User: The target is a bacterial EthD family reductase, and the binder is a 75-residue minibinder.

Target sequence: MGNYTMVVFTSPVEGREDDYNDWYDNQHLGDVIAAAGFDRAERLRLTDIGTPTAGLHRYLALYQVETDDPESAWKGLLAAAGTDAMPMSDAIDLEKSSIGLFETITERRADR

Starting binder sequence: SLDLEAMERALREAYARVPDHPRLARLFPTAMRMLRRYRERSEAGLPPDAGILELYYAIFLNRVPKAVRERAAAQ

What is the site like?

Reply: It combines a helical stretch of the target, including Trp74, Leu77 and Leu78, loop residues from Ala81 to Ser97, and strand residues Ser98 and Ile99. It offers hydrophobic side chains, exposed backbone and acidic groups. The binder meets it with helix 2, mainly around the target's Glu95, and with helix 3. All structures and binding outcomes here are predictions, with no affinity measurements behind them.

User: Each round edits the working design, the best so far. What does A58D do?

Reply: It ranks worse. The binder's Ala58, in helix 3, rests against the target's Leu78, and aspartate does too. The binder's Lys66 gains a salt bridge to the target's Asp84, but its Glu54 loses Trp74 and its Leu55 loses Leu77. A larger, charged group beside a leucine probably unsettles the helix.

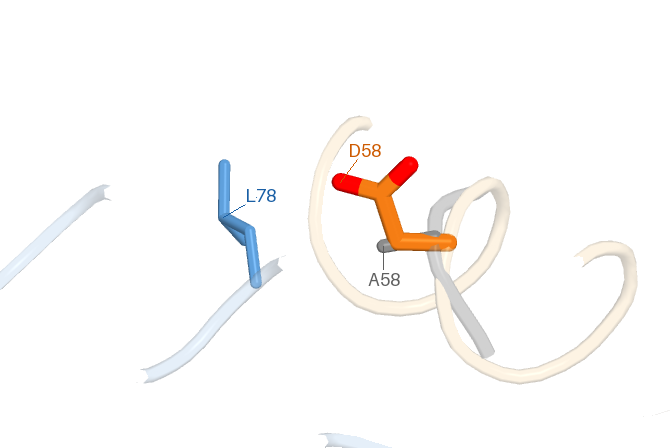
A58D beside the target's Leu78, with the old side chain gray, the new one orange and target residues blue. In every panel, a dashed line is a polar contact in that particular model; the text goes by what most predictions agree on, which may be fewer bonds.

User: What about I59L, next along helix 3?

Reply: It is less likely to bind, by the model. Isoleucine touches the target's Ala81 and Met88, while leucine keeps only Ala81. The binder's Tyr56 picks up Glu95, but contacts with the target's Asp90, Leu77 and Ile99 go. The two side chains are equal in size, so shape seems to matter.

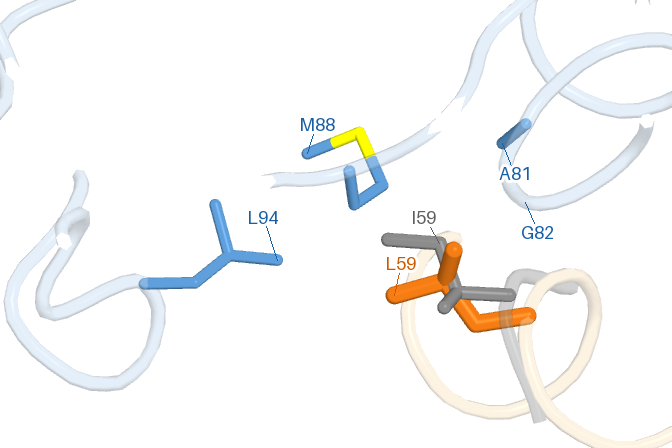
I59L with the target's Ala81, Gly82, Met88 and Leu94.

User: And R33Q, in helix 2?

Reply: The result is a poorer predicted binder. The binder's Arg33 forms a salt bridge with the target's Glu95, which the shorter, neutral glutamine only grazes. No other contact changes, so the lost charge pair is the likely cause.

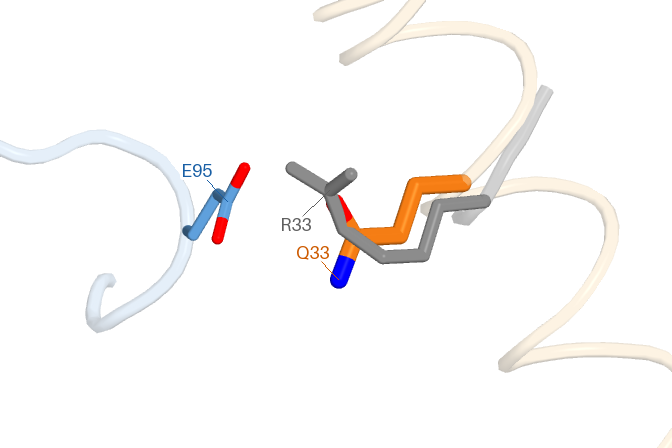
R33Q near the target's Glu95.

User: How does N62E fare?

Reply: It ranks far worse. The binder's Asn62, in helix 3, hydrogen bonds to the backbone of the target's Leu78, Ala79 and Ala81 and lies against Thr83. With glutamate, the model cannot place the binder reliably. An amide can donate hydrogen bonds to the carbonyls exposed where a helix ends, whereas a carboxylate cannot and would probably be repelled.

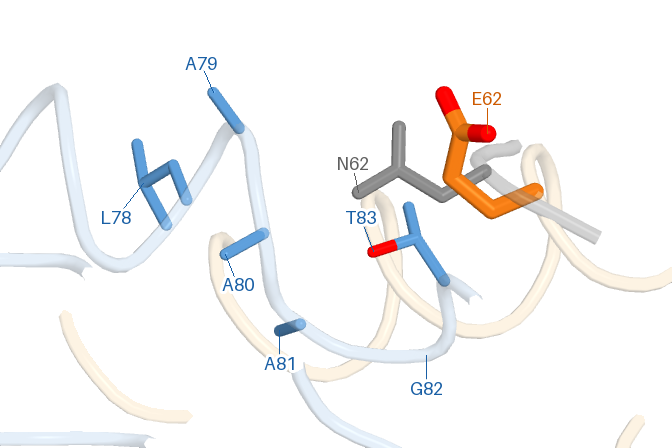
N62E with the target's Leu78 through Thr83.

User: What happens with I52R?

Reply: It is expected to be a weaker binder. Ile52, in the binder's helix 3, sits on the target's Ser97 and Ile99. Arginine instead hydrogen bonds to the backbone of Glu95 and Ser97. The binder's Tyr56 gains Glu95, but its Arg37 loses a backbone bond there and its Leu55 leaves Leu77 and Leu78. The polar bonds apparently do not repay the lost packing.

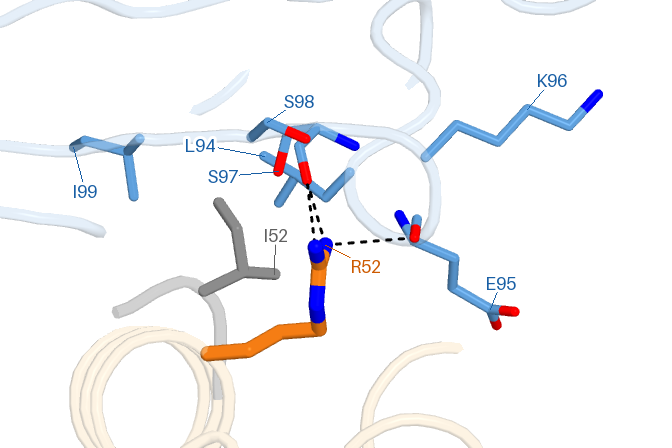
I52R with the target's Leu94 through Ile99.

User: And L55R?

Reply: This design is far less likely to bind, by the model. The binder's Leu55, in helix 3, lies against the target's Leu77 and Leu78, and with arginine no dependable pose emerges. Burying a charge among hydrophobic side chains is costly, which is the probable explanation.

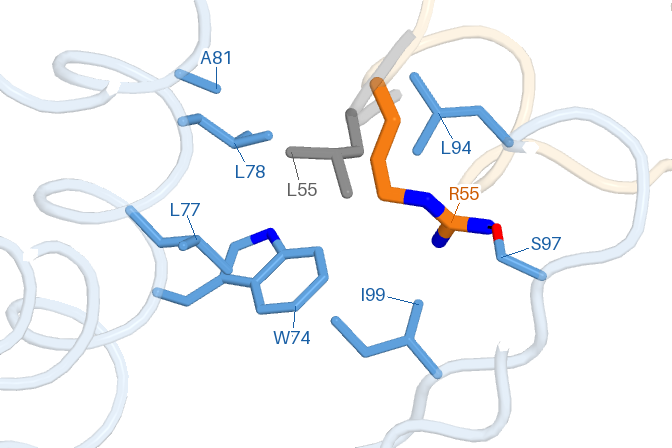
L55R with the target's Trp74, Leu77, Leu78, Ala81, Leu94, Ser97 and Ile99.

User: What does R26V do in helix 2?

Reply: It ranks about the same, and the working design stays as it is. The binder's Arg26 has a salt bridge to the target's Asp90, while valine makes no lasting contact. The binder's Arg37 also loses its backbone bond to Glu95. Neither interaction seems essential, perhaps because water competes well for such polar groups.

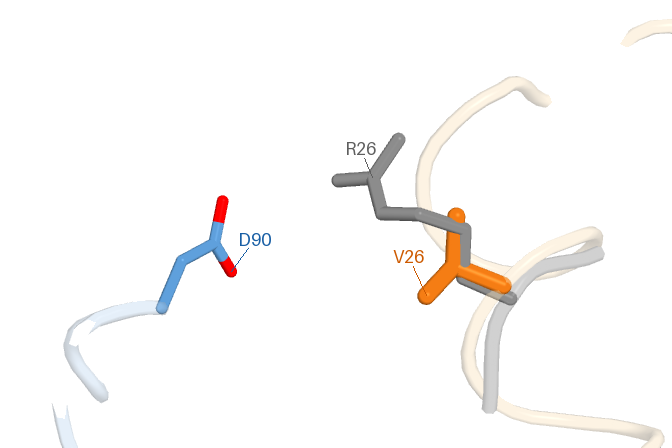
R26V near the target's Asp90.

User: How about N62Y?

Reply: It makes a far poorer predicted binder. Tyrosine lies against the target's Gly82 and Thr83 but makes none of asparagine's backbone bonds. New contacts form, including a salt bridge from the binder's Arg23 to Asp90, while hydrogen bonds to the target's Trp74 and Glu95 and the packing of binder Ala58 disappear. As with glutamate, losing the small amide is the likely problem.

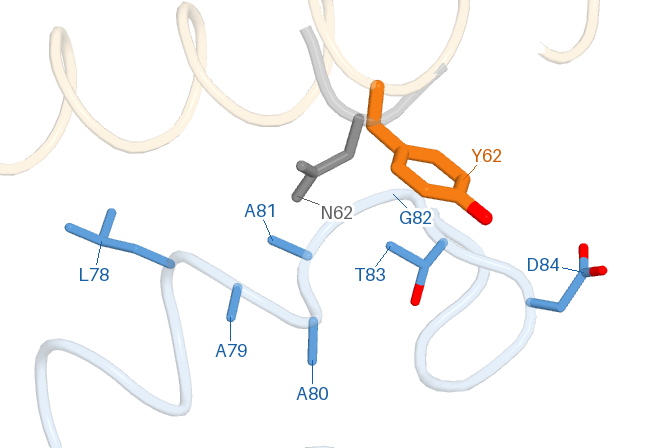
N62Y with the target's Leu78 through Asp84.

User: What comes of Y56N, in helix 3?

Reply: It ranks better and becomes the working design. Tyrosine leans on the target's Leu94, which asparagine hardly reaches. The binder's Ile59 now meets Leu94 and its Arg33 settles against Glu95, though its Ile52 loses Ile99 and its Leu55 loses Leu78. With gains and losses both present, the contacts do not clearly explain the result.

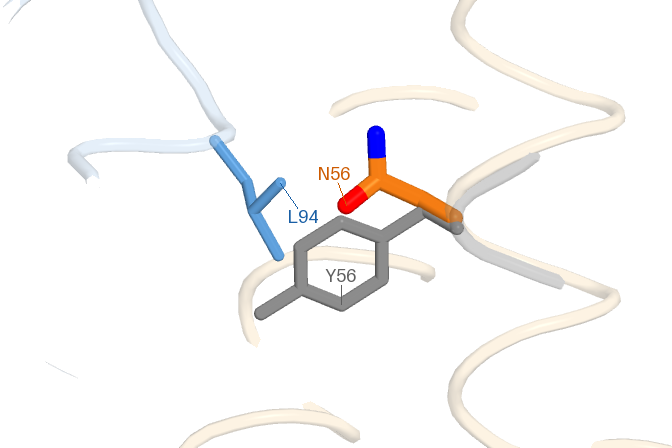
Y56N near the target's Leu94.

User: And R63Q, further along that helix?

Reply: The model finds it more likely to bind, so it joins Y56N. In the working design, the binder's Arg63 simply rests against the target's Gly82. Glutamine keeps that contact and adds a hydrogen bond to the glycine backbone, while the binder's Lys66 gains a salt bridge to Asp84. A shorter, neutral side chain may let this end of the helix sit better against the loop.

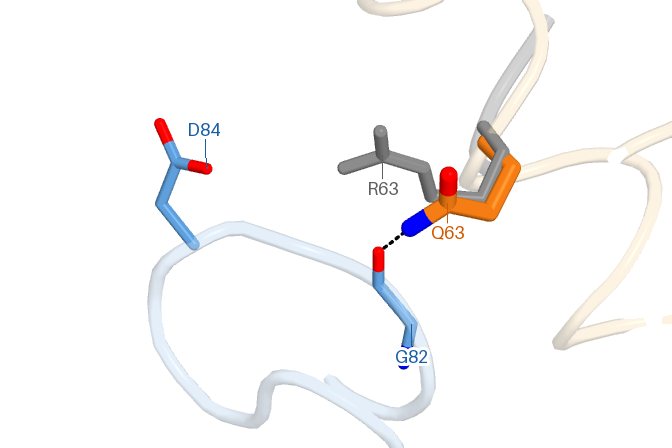
R63Q with the target's Gly82 and Asp84.

User: What does L55F do?

Reply: It is expected to be a stronger binder and is carried forward. By now the binder's Leu55 only brushes the target's Leu77, Leu78 and Ala81. Phenylalanine packs against all of them and also reaches Met86, Met88, Leu94 and Ile99. The binder's Met34 gains Leu94, its Ile52 regains Ile99, and its Ile59 trades Leu94 for Gly82, while its Arg33 packs less on Glu95. The ring appears to fill a hydrophobic pocket that leucine leaves partly empty.

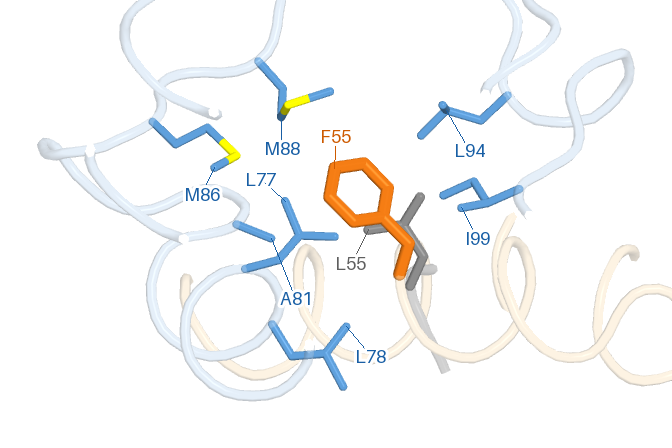
L55F with the target's Leu77, Leu78, Ala81, Met86, Met88, Leu94 and Ile99.

User: How does I52E compare with that working design?

Reply: It ranks worse. The binder's Ile52 now spans the target's Ser97, Ser98 and Ile99. Glutamate touches Ser98 and hydrogen bonds to the Ile99 backbone. Helix 2 gains contacts with Glu95, but the binder's Met34 and Phe55 both lose Leu94. As with arginine, backbone bonding seems a poor substitute for isoleucine's fit.

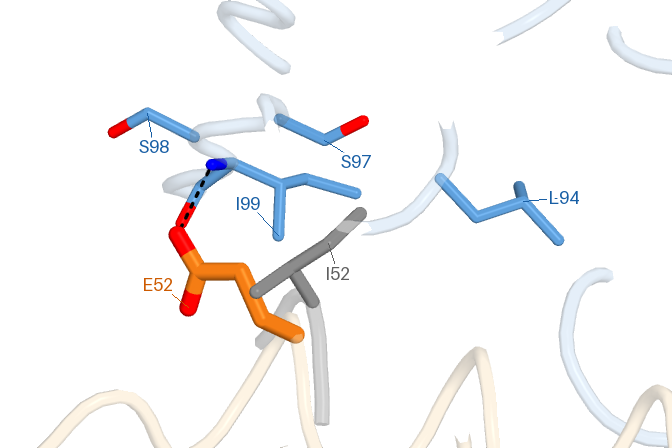
I52E with the target's Leu94, Ser97, Ser98 and Ile99.

User: What about V64A?

Reply: It gives a poorer predicted binder. Neither valine nor alanine at this helix 3 position keeps in contact with the target, so the interface offers no explanation. Valine may help support the binder's own fold.

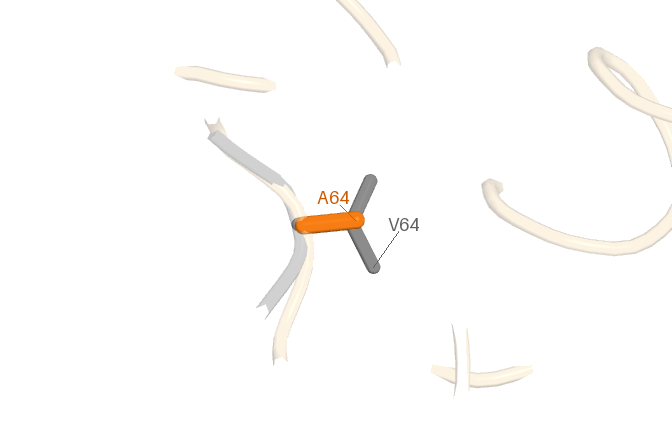
V64A, with no target residue close enough to be drawn.

User: And N56Y, which puts the tyrosine back?

Reply: The ranking is essentially unchanged, and Asn56 stays. Tyrosine restores this position's packing against the target's Leu94, while the binder's Met34 loses Leu94 and its Glu54 loses Leu78. Asparagine's earlier advantage does not show with Phe55 and Gln63 present, which suggests that it depends on the surrounding residues.

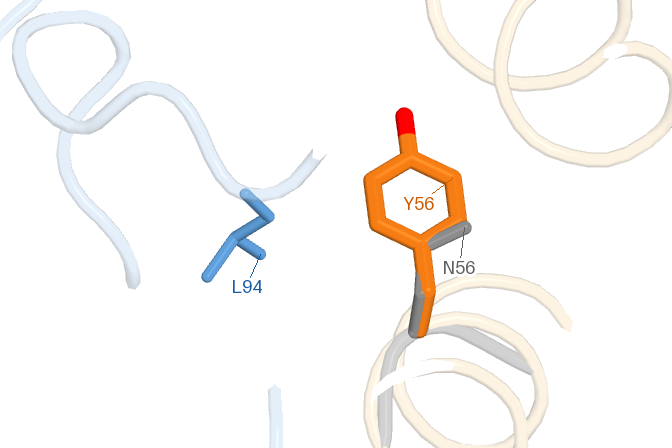
N56Y near the target's Leu94.

User: What happens with M34R, in helix 2?

Reply: It is expected to be a much weaker binder. The binder's Met34 lies across the target's Leu94 and Glu95. Arginine gives that up for a hydrogen bond to the Glu95 backbone, and the binder's Ile59 shifts from Gly82 to Leu94. Despite the nearby acid, this position probably needs a nonpolar side chain at the pocket's rim.

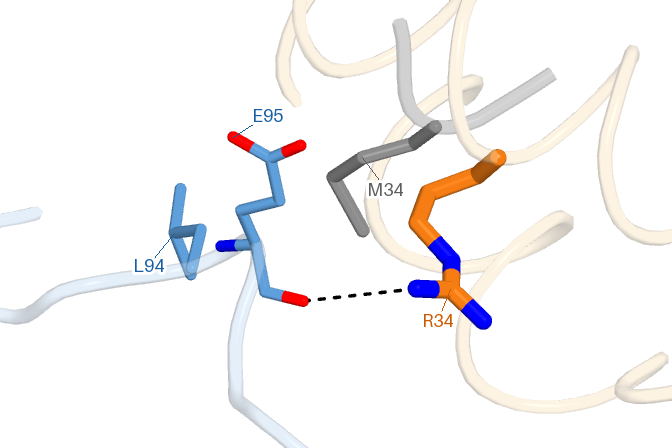
M34R with the target's Leu94 and Glu95.

User: How does A58I fare?

Reply: It ranks far worse. Isoleucine touches the target's Leu78, as alanine does, and the binder's Ile59 and Lys66 pick up some packing. However, its Met34 loses Leu94, its Ile52 loses Ile99, and its Glu54 loses the hydrogen bond to Trp74. Aspartate here also breaks that bond, so extra bulk, charged or not, probably nudges helix 3 out of place.

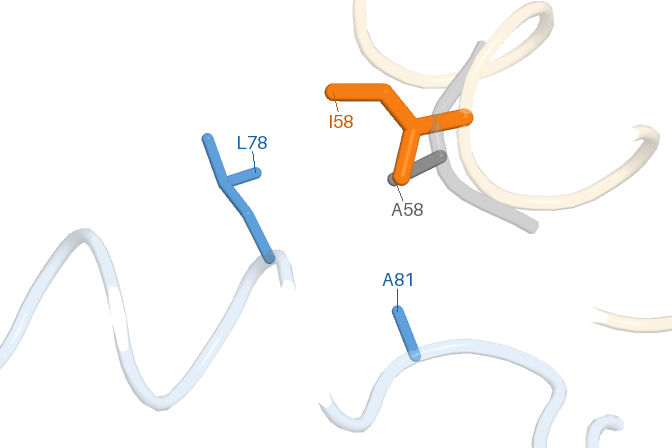
A58I with the target's Leu78 and Ala81.

User: And F55I?

Reply: The model rates it less likely to bind. Isoleucine keeps the target's Leu77, Leu78 and Ile99 and adds Trp74, but misses Ala81, Met86, Met88 and Leu94. The binder's Met34 and Ile52 also lose packing. Like leucine, it seems too small to span the pocket.

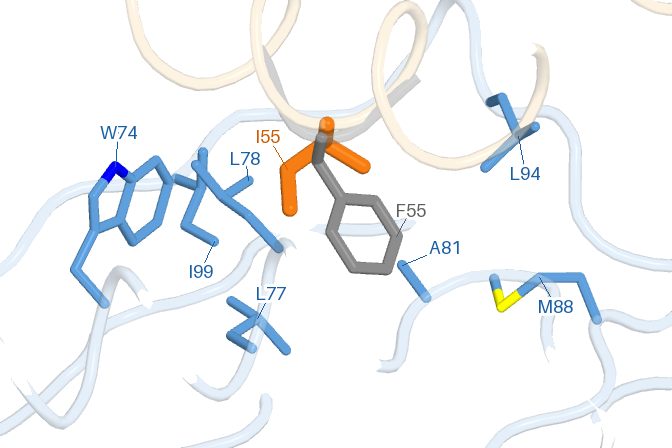
F55I with the target's Trp74, Leu77, Leu78, Ala81, Met88, Leu94 and Ile99.

User: What about F55Y?

Reply: It is a poorer predicted binder than the working design. Tyrosine retains the target's Leu77, Ala81 and Met88 but loses Leu78, Met86, Leu94 and Ile99. The added hydroxyl is probably awkward to bury and displaces the ring.

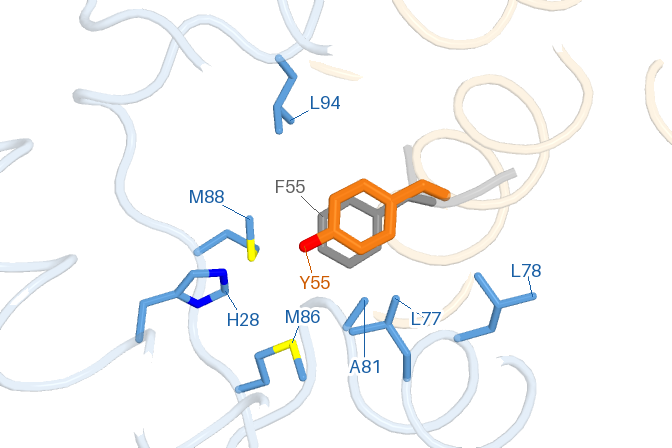
F55Y with the target's His28, Leu77, Leu78, Ala81, Met86, Met88 and Leu94.

User: What does I52L do?

Reply: It ranks worse. Leucine holds on to the target's Ser97 but not Ser98 or Ile99. The binder's Phe55 also loses Met86 and Leu94, and its Met34 loses Leu94, which Ile59 takes up. Taken with arginine and glutamate, this suggests that isoleucine's shape matters as well as its nonpolar character.

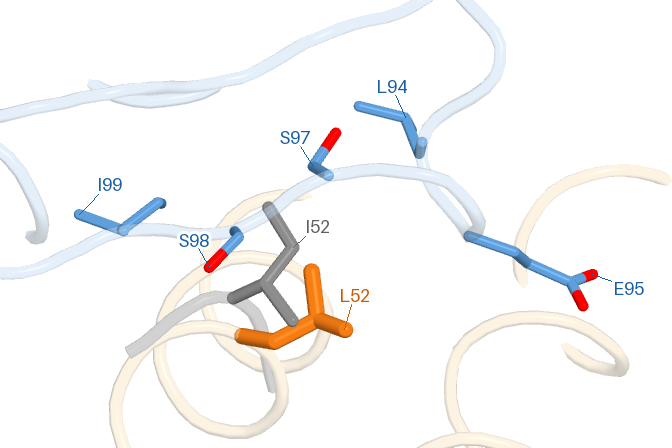
I52L with the target's Leu94, Glu95, Ser97, Ser98 and Ile99.

User: Which design is best overall?

Reply: The one carrying L55F/Y56N/R63Q. It ranks far better than the start, and its interface is predicted with confidence.

Final binder sequence: SLDLEAMERALREAYARVPDHPRLARLFPTAMRMLRRYRERSEAGLPPDAGILEFNYAIFLNQVPKAVRERAAAQ

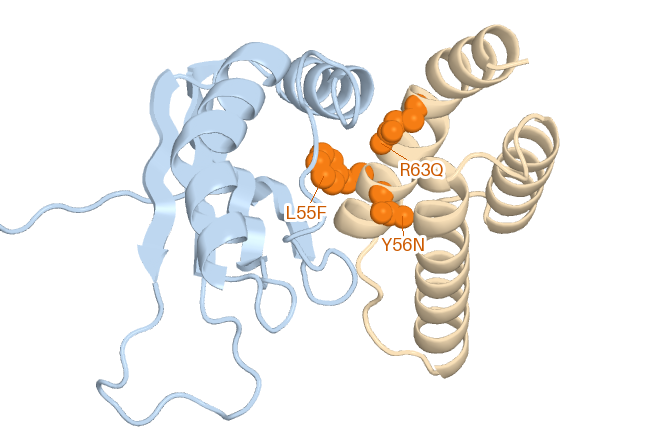
The final complex, with the target pale blue, the binder pale orange and the side chains that differ from the start as orange spheres.

User: So what does this target want from a binder?

Reply: The predictions favor phenylalanine at binder position 55, filling the pocket lined by the target's Leu77, Leu78, Ala81, Met86, Met88, Leu94 and Ile99. Around it they favor isoleucine at 52 and 59, methionine at 34, and a small alanine at 58 against Leu78.

Among polar residues, they favor the binder's Asn62 bonding to the target's backbone and its Arg33 pairing with Glu95. The binder's Glu54 and Lys66 also meet Trp74 and Asp84, and its Asp49 meets Ser98 and Ile99, though no edit tests them directly. Glutamine is preferred to arginine at 63, although its contact with Gly82 does not stand out in the final interface. Position 26 appears tolerant, as does 56 in the final design.

The predictions argue against charge at binder positions 34, 52 and 55, a hydroxyl or a smaller side chain at 55, bulk at 58, and glutamate or tyrosine at 62. Even mild changes rank worse, including leucine at 52 or 59 and alanine at 64, away from the interface.